# Side-chain swaps in a minibinder against a NimA-like flavoprotein

How does a small protein grip a surface where greasy side chains lie among charged and polar ones? Covering nonpolar atoms can pay, but stripping water from a charge is costly unless it gains a partner. A site of helices, strands and loops on the Curtobacterium nitroimidazole reductase NimA-like FMN-containing flavoprotein poses this problem for a 63-residue helical minibinder. All structures and outcomes here are computed, not measured.

Target sequence: MSPDELDGAESPVLRLTPDQCWTHLHRSRLGRIAMIRDGEVEILPVNYVSVDRSIHFATSSSVILAAVEAGVDVAFEVDEHDGWTAWSVIAHGLPERTDEEPPAGYEIRSLLPTPKLAHVRIVPTSITGRLFDQQPFEPATGTGS

Starting binder: LTEEEIERALLIAELAELAKELGSFQEIYDQFIKNNPGKDLLFLEETFRIWYRAYMEYLRRNR

This is the structural model for those sequences.
Amino acid sequence: MSPDELDGAESPVLRLTPDQCWTHLHRSRLGRIAMIRDGEVEILPVNYVSVDRSIHFATSSSVILAAVEAGVDVAFEVDEHDGWTAWSVIAHGLPERTDEEPPAGYEIRSLLPTPKLAHVRIVPTSITGRLFDQQPFEPATGTGS
Amino acid sequence: LTEEEIERALLIAELAELAKELGSFQEIYDQFIKNNPGKDLLFLEETFRIWYRAYMEYLRRNR
Repeated sequence: MSPDELDGAESPVLRLTPDQCWTHLHRSRLGRIAMIRDGEVEILPVNYVSVDRSIHFATSSSVILAAVEAGVDVAFEVDEHDGWTAWSVIAHGLPERTDEEPPAGYEIRSLLPTPKLAHVRIVPTSITGRLFDQQPFEPATGTGS
Repeated sequence: LTEEEIERALLIAELAELAKELGSFQEIYDQFIKNNPGKDLLFLEETFRIWYRAYMEYLRRNR
């Protein structure tokens, strides 16, 4: 194999198992919910908590609550990176309004003085994730040492 | 050396052994995670990435 063939190769994108996806979701707190509304894609950030295989958040967004009432599928996306790797997870499911309190440790923050928050839960029907290179390679000074 | 640095070095050695036996980075990654079920996933992913970068650089330099 020639060095030129290696130089042309794409960086690998590794697939995560569902368990690995949930591990990442459990450790993060900021995601994005996306849906189609009136022929247009809507995407909004939400602070969430994941417990078991559920995604929980509270919202006063009329866009999100309309999607709940319409019974439409949503995509929920989370990604993070550090100086070494990046990962992304996308889950699909129906958002449901729930009377359950958020899980312990869930922190609901609102920028509104008197928020009227609805609790929403998503139990996804699919979850996929990727692990990929986010940063250029560090110097190779350690080669052979 | 810190305990973390020693643990990472041992895991990198494991990856080098897996690379001798497995034919794709996906297979190496999957087996590596499977072999280390009690370890922190993020630490394993970071370790895999460090090994991967070093391995690809080695391949490029050893024409």

Each trial makes one swap in the current lead, the best binder so far, and is judged against it.

## Trial 1: Q26Y

Problem: Does Q26Y disrupt association with the target?

Solution: Yes, predicted association weakens, so Q26 stays. In binder helix 2, Q26 lies against target L14 and R15 and hydrogen-bonds to the R15 backbone. The tyrosine variant cannot be placed reliably, perhaps because its bulky ring cannot reproduce that bond's geometry.

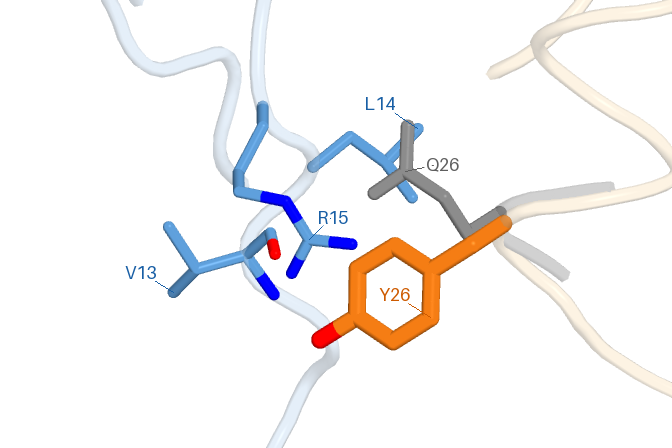
Q26Y overlaid on the earlier pose, with the old side chain gray, the new one orange and target V13, L14 and R15 blue. These views use one predicted model apiece and draw its polar contacts as dashes; the discussion ignores those that don't recur across predictions.

## Trial 2: L42F

Problem: Is L42F tolerated without loss of affinity?

Solution: Yes, and predicted affinity even improves, so F42 joins the current lead. At this helix 3 position, leucine meets only target R27, whereas phenylalanine also reaches T23 and H24. The broader packing apparently outweighs a lost salt bridge between binder D40 and target R27.

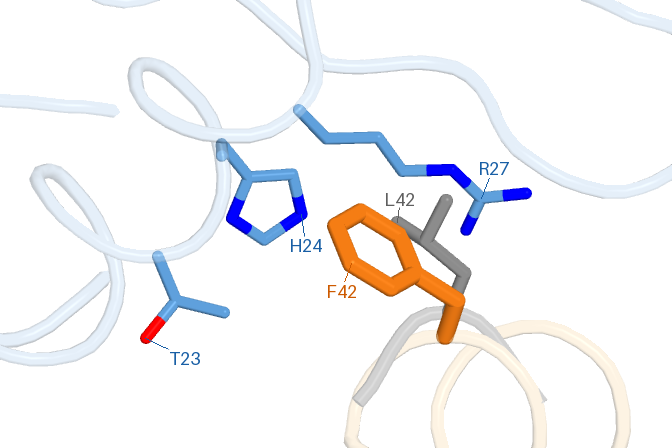
L42F beside target T23, H24 and R27.

## Trial 3: R53K

Problem: How does R53K rate as a change to binding?

Solution: Neutral, by prediction, and R53 stays. This helix 3 arginine rests on target W84 and forms a salt bridge with D133, while lysine only grazes D133. Those contacts seem dispensable in this design.

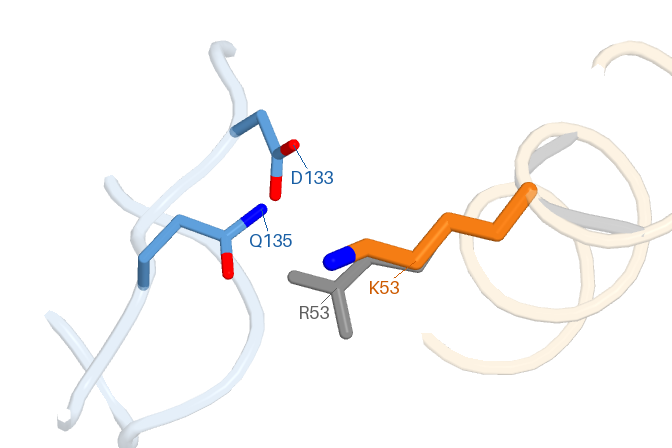
R53K near target D133 and Q135, with the old binder overlaid on the new pose.

## Trial 4: F42D

Problem: Any binding penalty from F42D?

Solution: Yes, a large predicted penalty, so F42 is kept. Its ring covers target T23, H24 and R27, whereas the aspartate variant finds no dependable placement. Although target R27 offers an opposite charge, a short carboxylate probably cannot replace a broad nonpolar face.

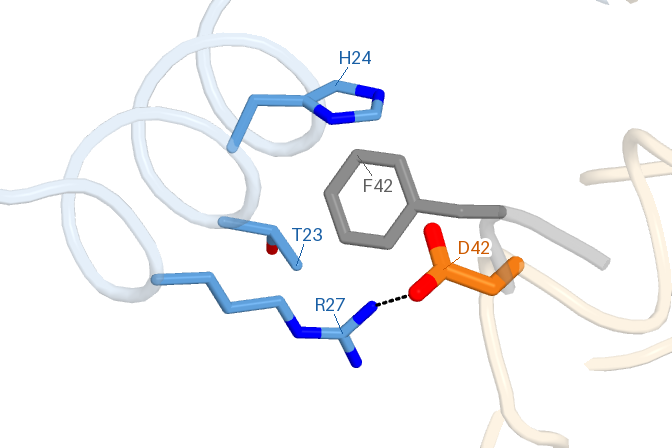
F42D beside target T23, H24 and R27.

## Trial 5: Y52S

Problem: Could Y52S boost binding?

Solution: Yes, it is predicted to boost binding, and S52 is carried forward. The helix 3 tyrosine leans on target P12. Serine makes no lasting contact, but binder M56 now meets target S11. Removing the ring may let this target loop settle more comfortably against the binder.

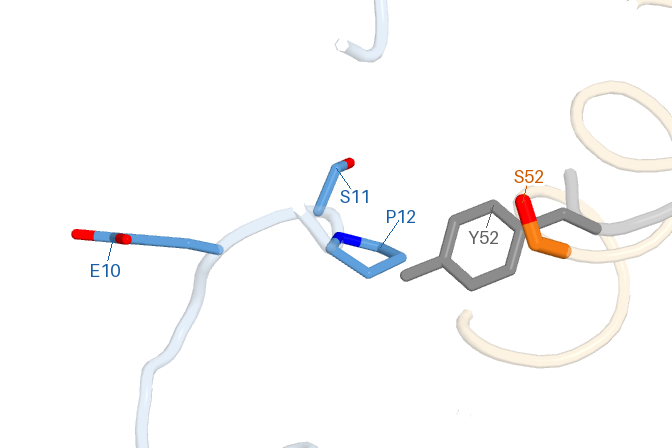
Y52S near target E10, S11 and P12.

## Trial 6: R49K

Problem: Does R49K disrupt association?

Solution: No, modelled association is about the same, and the current lead stands. From helix 3, both side chains hydrogen-bond to the target P12 backbone and touch T85. Lysine trades target W84 and D133 for L131 and F132, while binder F25 gains target L6. The exchanges appear to balance.

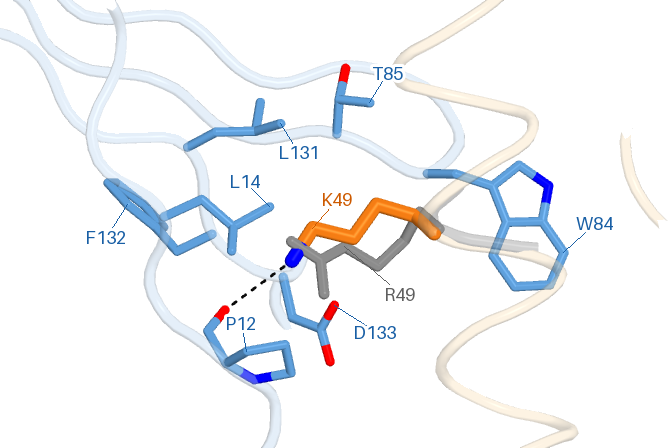
R49K among target P12, L14, W84, T85, L131, F132 and D133.

## Trial 7: R49I

Problem: Is R49I tolerated without loss of affinity?

Solution: Yes, and predicted affinity improves greatly, so I49 enters the current lead. Isoleucine gives up the hydrogen bond to target P12, keeps W84, T85 and D133, and adds F132. Binder F25 and Y29 gain contacts with target L6 and Q20, respectively, and binder Y55 hydrogen-bonds to the target M1 backbone. This partly aromatic patch probably suits a compact hydrophobe better than arginine or lysine, whose charges are costly to bury.

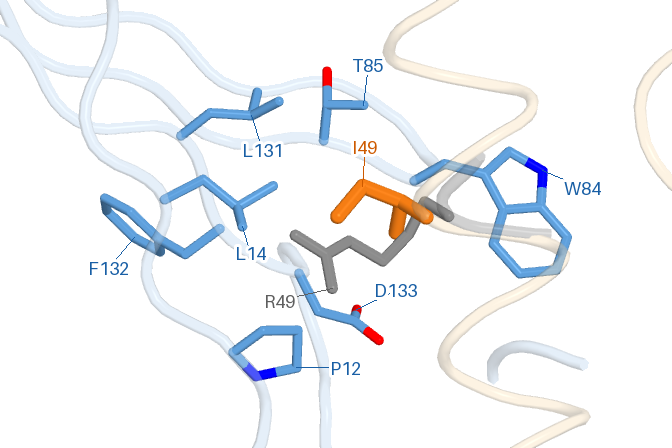
R49I among target P12, L14, W84, T85, L131, F132 and D133.

## Trial 8: G23P

Problem: How does G23P rate for binding?

Solution: Very harmful, the prediction says, so G23 stays. This binder loop glycine only brushes target M1 and E5, yet proline leaves the binder's placement uncertain. Its ring restricts the backbone and may forbid a turn that glycine allows.

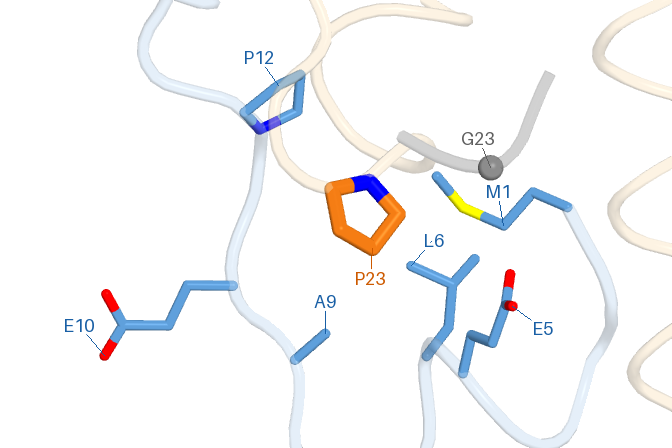
G23P overlaid on the earlier pose, near target M1, E5, L6, A9, E10 and P12.

## Trial 9: N62Y

Problem: Any binding penalty from N62Y?

Solution: None is predicted, and no bonus either, so N62 remains. At the end of helix 3, asparagine skims target P3, and tyrosine finds no stable partner. Elsewhere, binder Y29 gains a hydrogen bond to target Q20, while binder R53 loses one to target Q135 and binder M56 leaves target L6. These changes may offset each other.

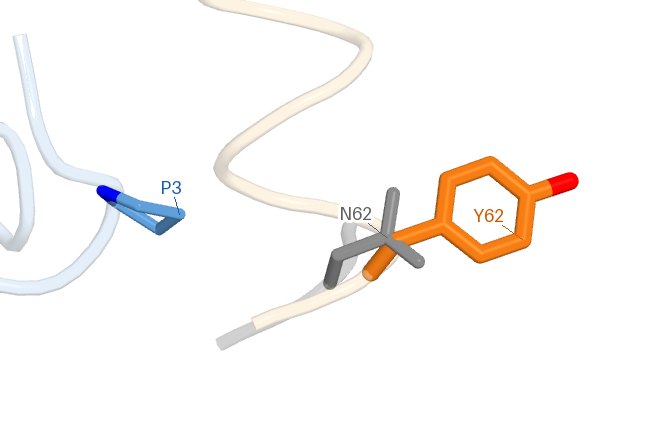
N62Y near target P3.

## Trial 10: S24E

Problem: Could S24E strengthen binding?

Solution: No, it is expected to reduce binding sharply, and S24 stays. This binder loop serine has only glancing contact with target M1, and the glutamate variant has no trustworthy pose. The contacts do not explain the loss, though a longer, charged side chain might disturb the turn or repel the target's acidic N-terminal stretch.

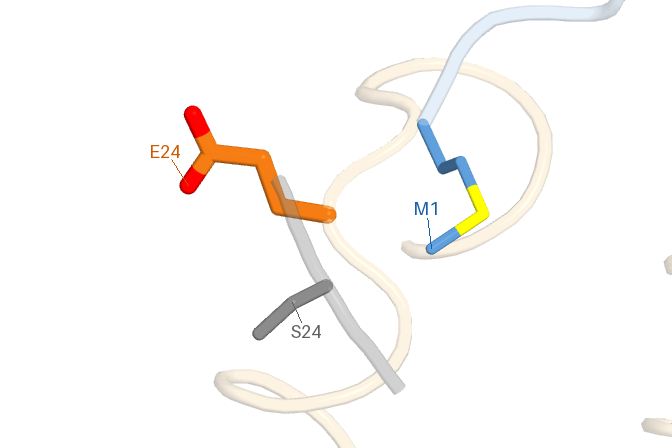
S24E overlaid on the earlier pose, near target M1.

## Trial 11: Y29N

Problem: Does Y29N disrupt association?

Solution: Yes, predicted association suffers badly, and the swap is dropped. Y29, in binder helix 2, spans target L14, L16, Q20 and L131. Asparagine keeps L14 and hydrogen-bonds to Q20, but the binder shifts. Its I33 and F48 gain contacts, while its A19 loses a backbone hydrogen bond to target M1 and its F25 leaves target L6 and P12. A small polar amide probably suits this leucine-rich patch poorly.

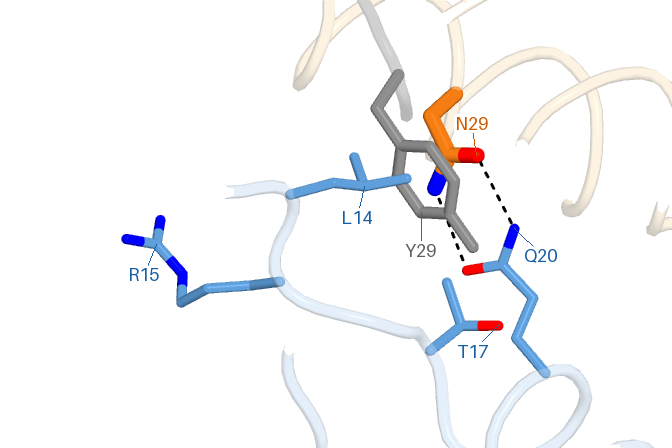
Y29N near target L14, R15, T17 and Q20, with the old binder overlaid on the new pose.

## Trial 12: E45K

Problem: Is E45K tolerated without loss of affinity?

Solution: No, much predicted affinity is lost, so E45 stays. This helix 3 glutamate hydrogen-bonds to target H24 and lies against H24 and L131. With lysine, no convincing pose emerges. Reversing the charge removes a hydrogen-bond acceptor that the histidine plausibly favors.

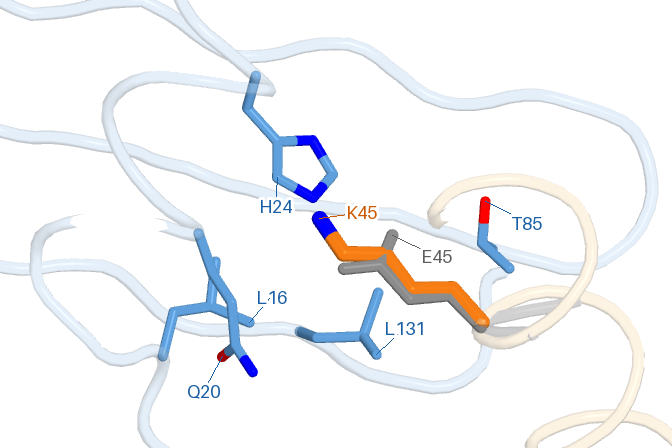
E45K overlaid on the earlier pose, near target L16, Q20, H24, T85 and L131.

## Trial 13: R63H

Problem: How does R63H rate as a modification?

Solution: Most likely neutral for predicted binding, so R63 remains. The binder's last residue hardly reaches target P3 and D4, and histidine holds no steady partner. Binder M56 moves from target L6 to E10, and binder Y55 and L59 lose links to target M1 and P3, suggesting an adaptable edge.

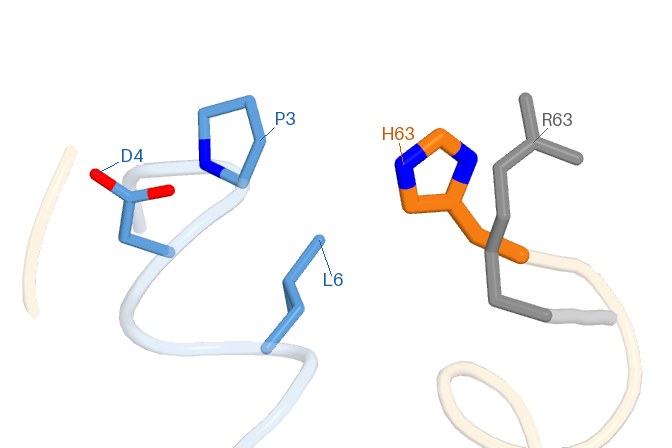
R63H near target P3, D4 and L6.

## Trial 14: Y29I

Problem: Any binding penalty from Y29I?

Solution: None is computed, nor any bonus, and Y29 stays. Isoleucine keeps target L14 but gives up L16, Q20 and L131, while binder M56 gains target E10. Since asparagine also touches L14 yet fares far worse, nonpolar character seems to matter more here than reach.

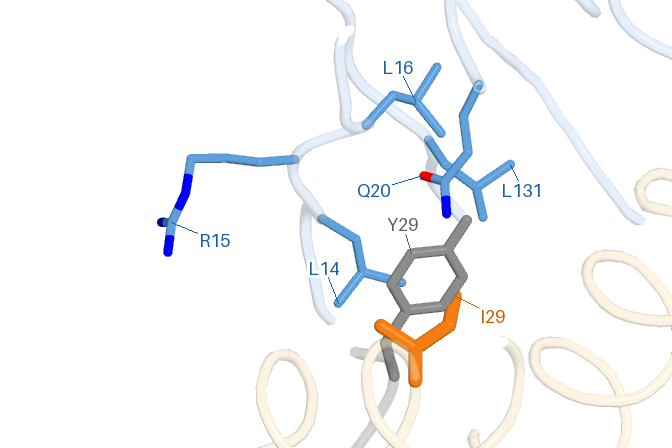
Y29I beside target L14, R15, L16, Q20 and L131.

## Trial 15: L41T

Problem: Could L41T boost binding?

Solution: No, predicted binding falls steeply, so L41 is kept. From binder helix 3, leucine covers target Q20 and T23, whereas threonine reaches only T23. Binder I49 also loses target F132, and a new hydrogen bond from binder Y29 to target Q20 does not compensate. Threonine is probably too short and polar, and is also less comfortable in a helix.

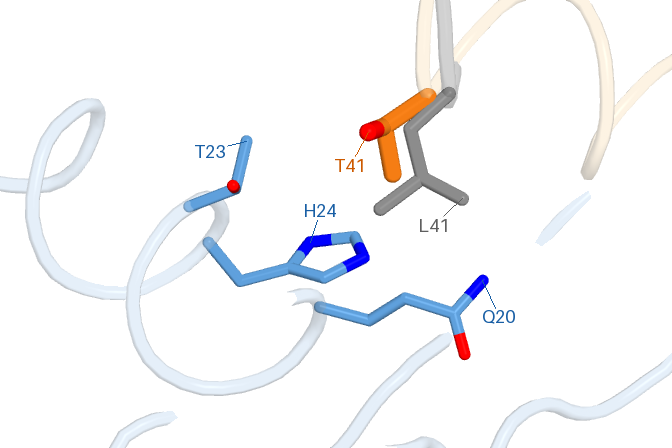
L41T beside target Q20, T23 and H24.

## Trial 16: M56R

Problem: Does M56R disrupt association?

Solution: No, predicted association is essentially unaffected, and M56 stays. The helix 3 methionine touches target L6, while arginine lies along E10, S11 and P12. Those contacts may offset the links that binder Y55 and L59 lose to target M1 and P3.

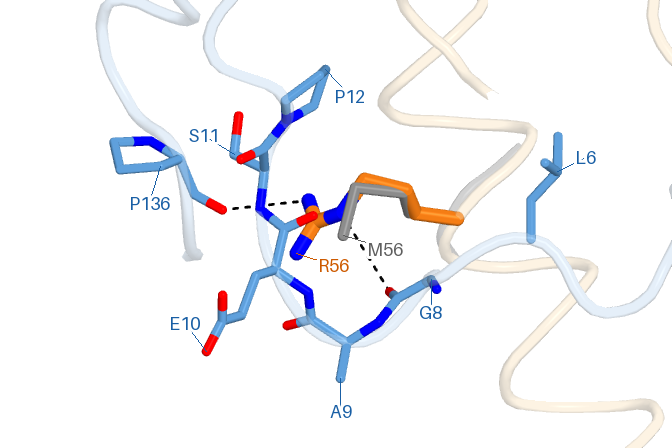
M56R near target L6, E10, S11 and P12.

## Trial 17: Y29L

Problem: Is Y29L tolerated without loss of affinity?

Solution: Yes, with computed affinity about unchanged, so the current lead stands. Of tyrosine's target partners, leucine retains only L14, just as isoleucine does. This supports the inference that a sizeable hydrophobe suffices here, with or without a ring.

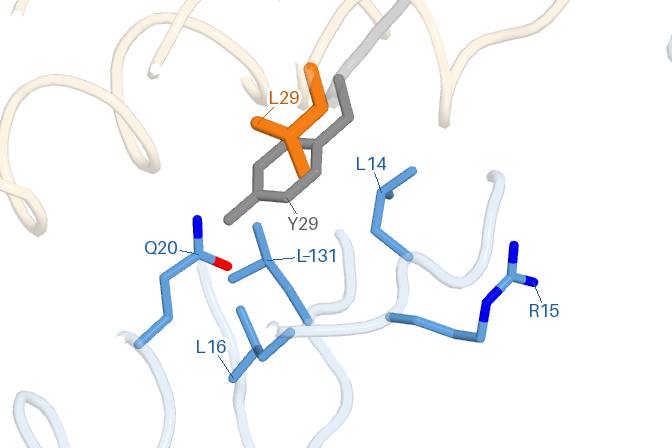
Y29L beside target L14, R15, L16, Q20 and L131.

## The resulting design

The best design carries L42F, R49I and Y52S, and its predicted binding is far better than that of the starting binder.

Final sequence: LTEEEIERALLIAELAELAKELGSFQEIYDQFIKNNPGKDLFFLEETFIIWSRAYMEYLRRNR

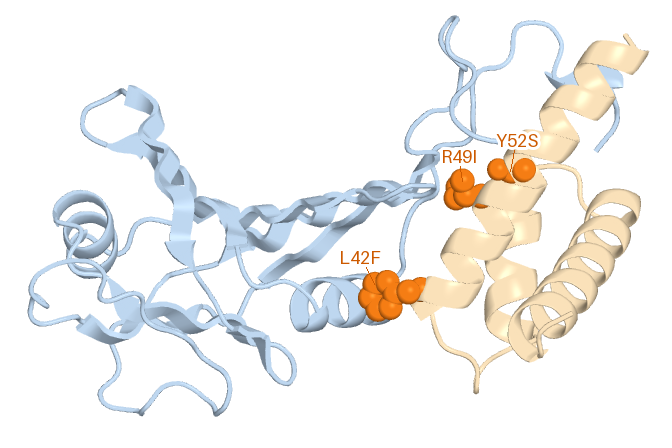
The final complex, with the target pale blue, the binder pale orange and side chains that differ from the start as orange spheres.

## What this target wants from a binder

The predictions favor nonpolar packing along binder helix 3: leucine at 41 against target Q20 and T23, phenylalanine at 42 across target T23, H24 and R27, and isoleucine at 49 beside target W84 and F132. Binder position 29 accepts tyrosine, isoleucine or leucine against target L14, while at binder position 52 a small serine does better than tyrosine.

They also favor keeping polar side chains with well-matched partners: binder Q26 for the target R15 backbone, and binder E45 for target H24. The swaps tried at binder positions 53, 56, 62 and 63 make little predicted difference.

On the binder, the predictions argue against short polar or acidic residues at 29, 41 and 42, tyrosine at 26 and lysine at 45. They also disfavor proline at 23 and glutamate at 24, where the loop's glycine and serine are best kept despite their scant contact with the target.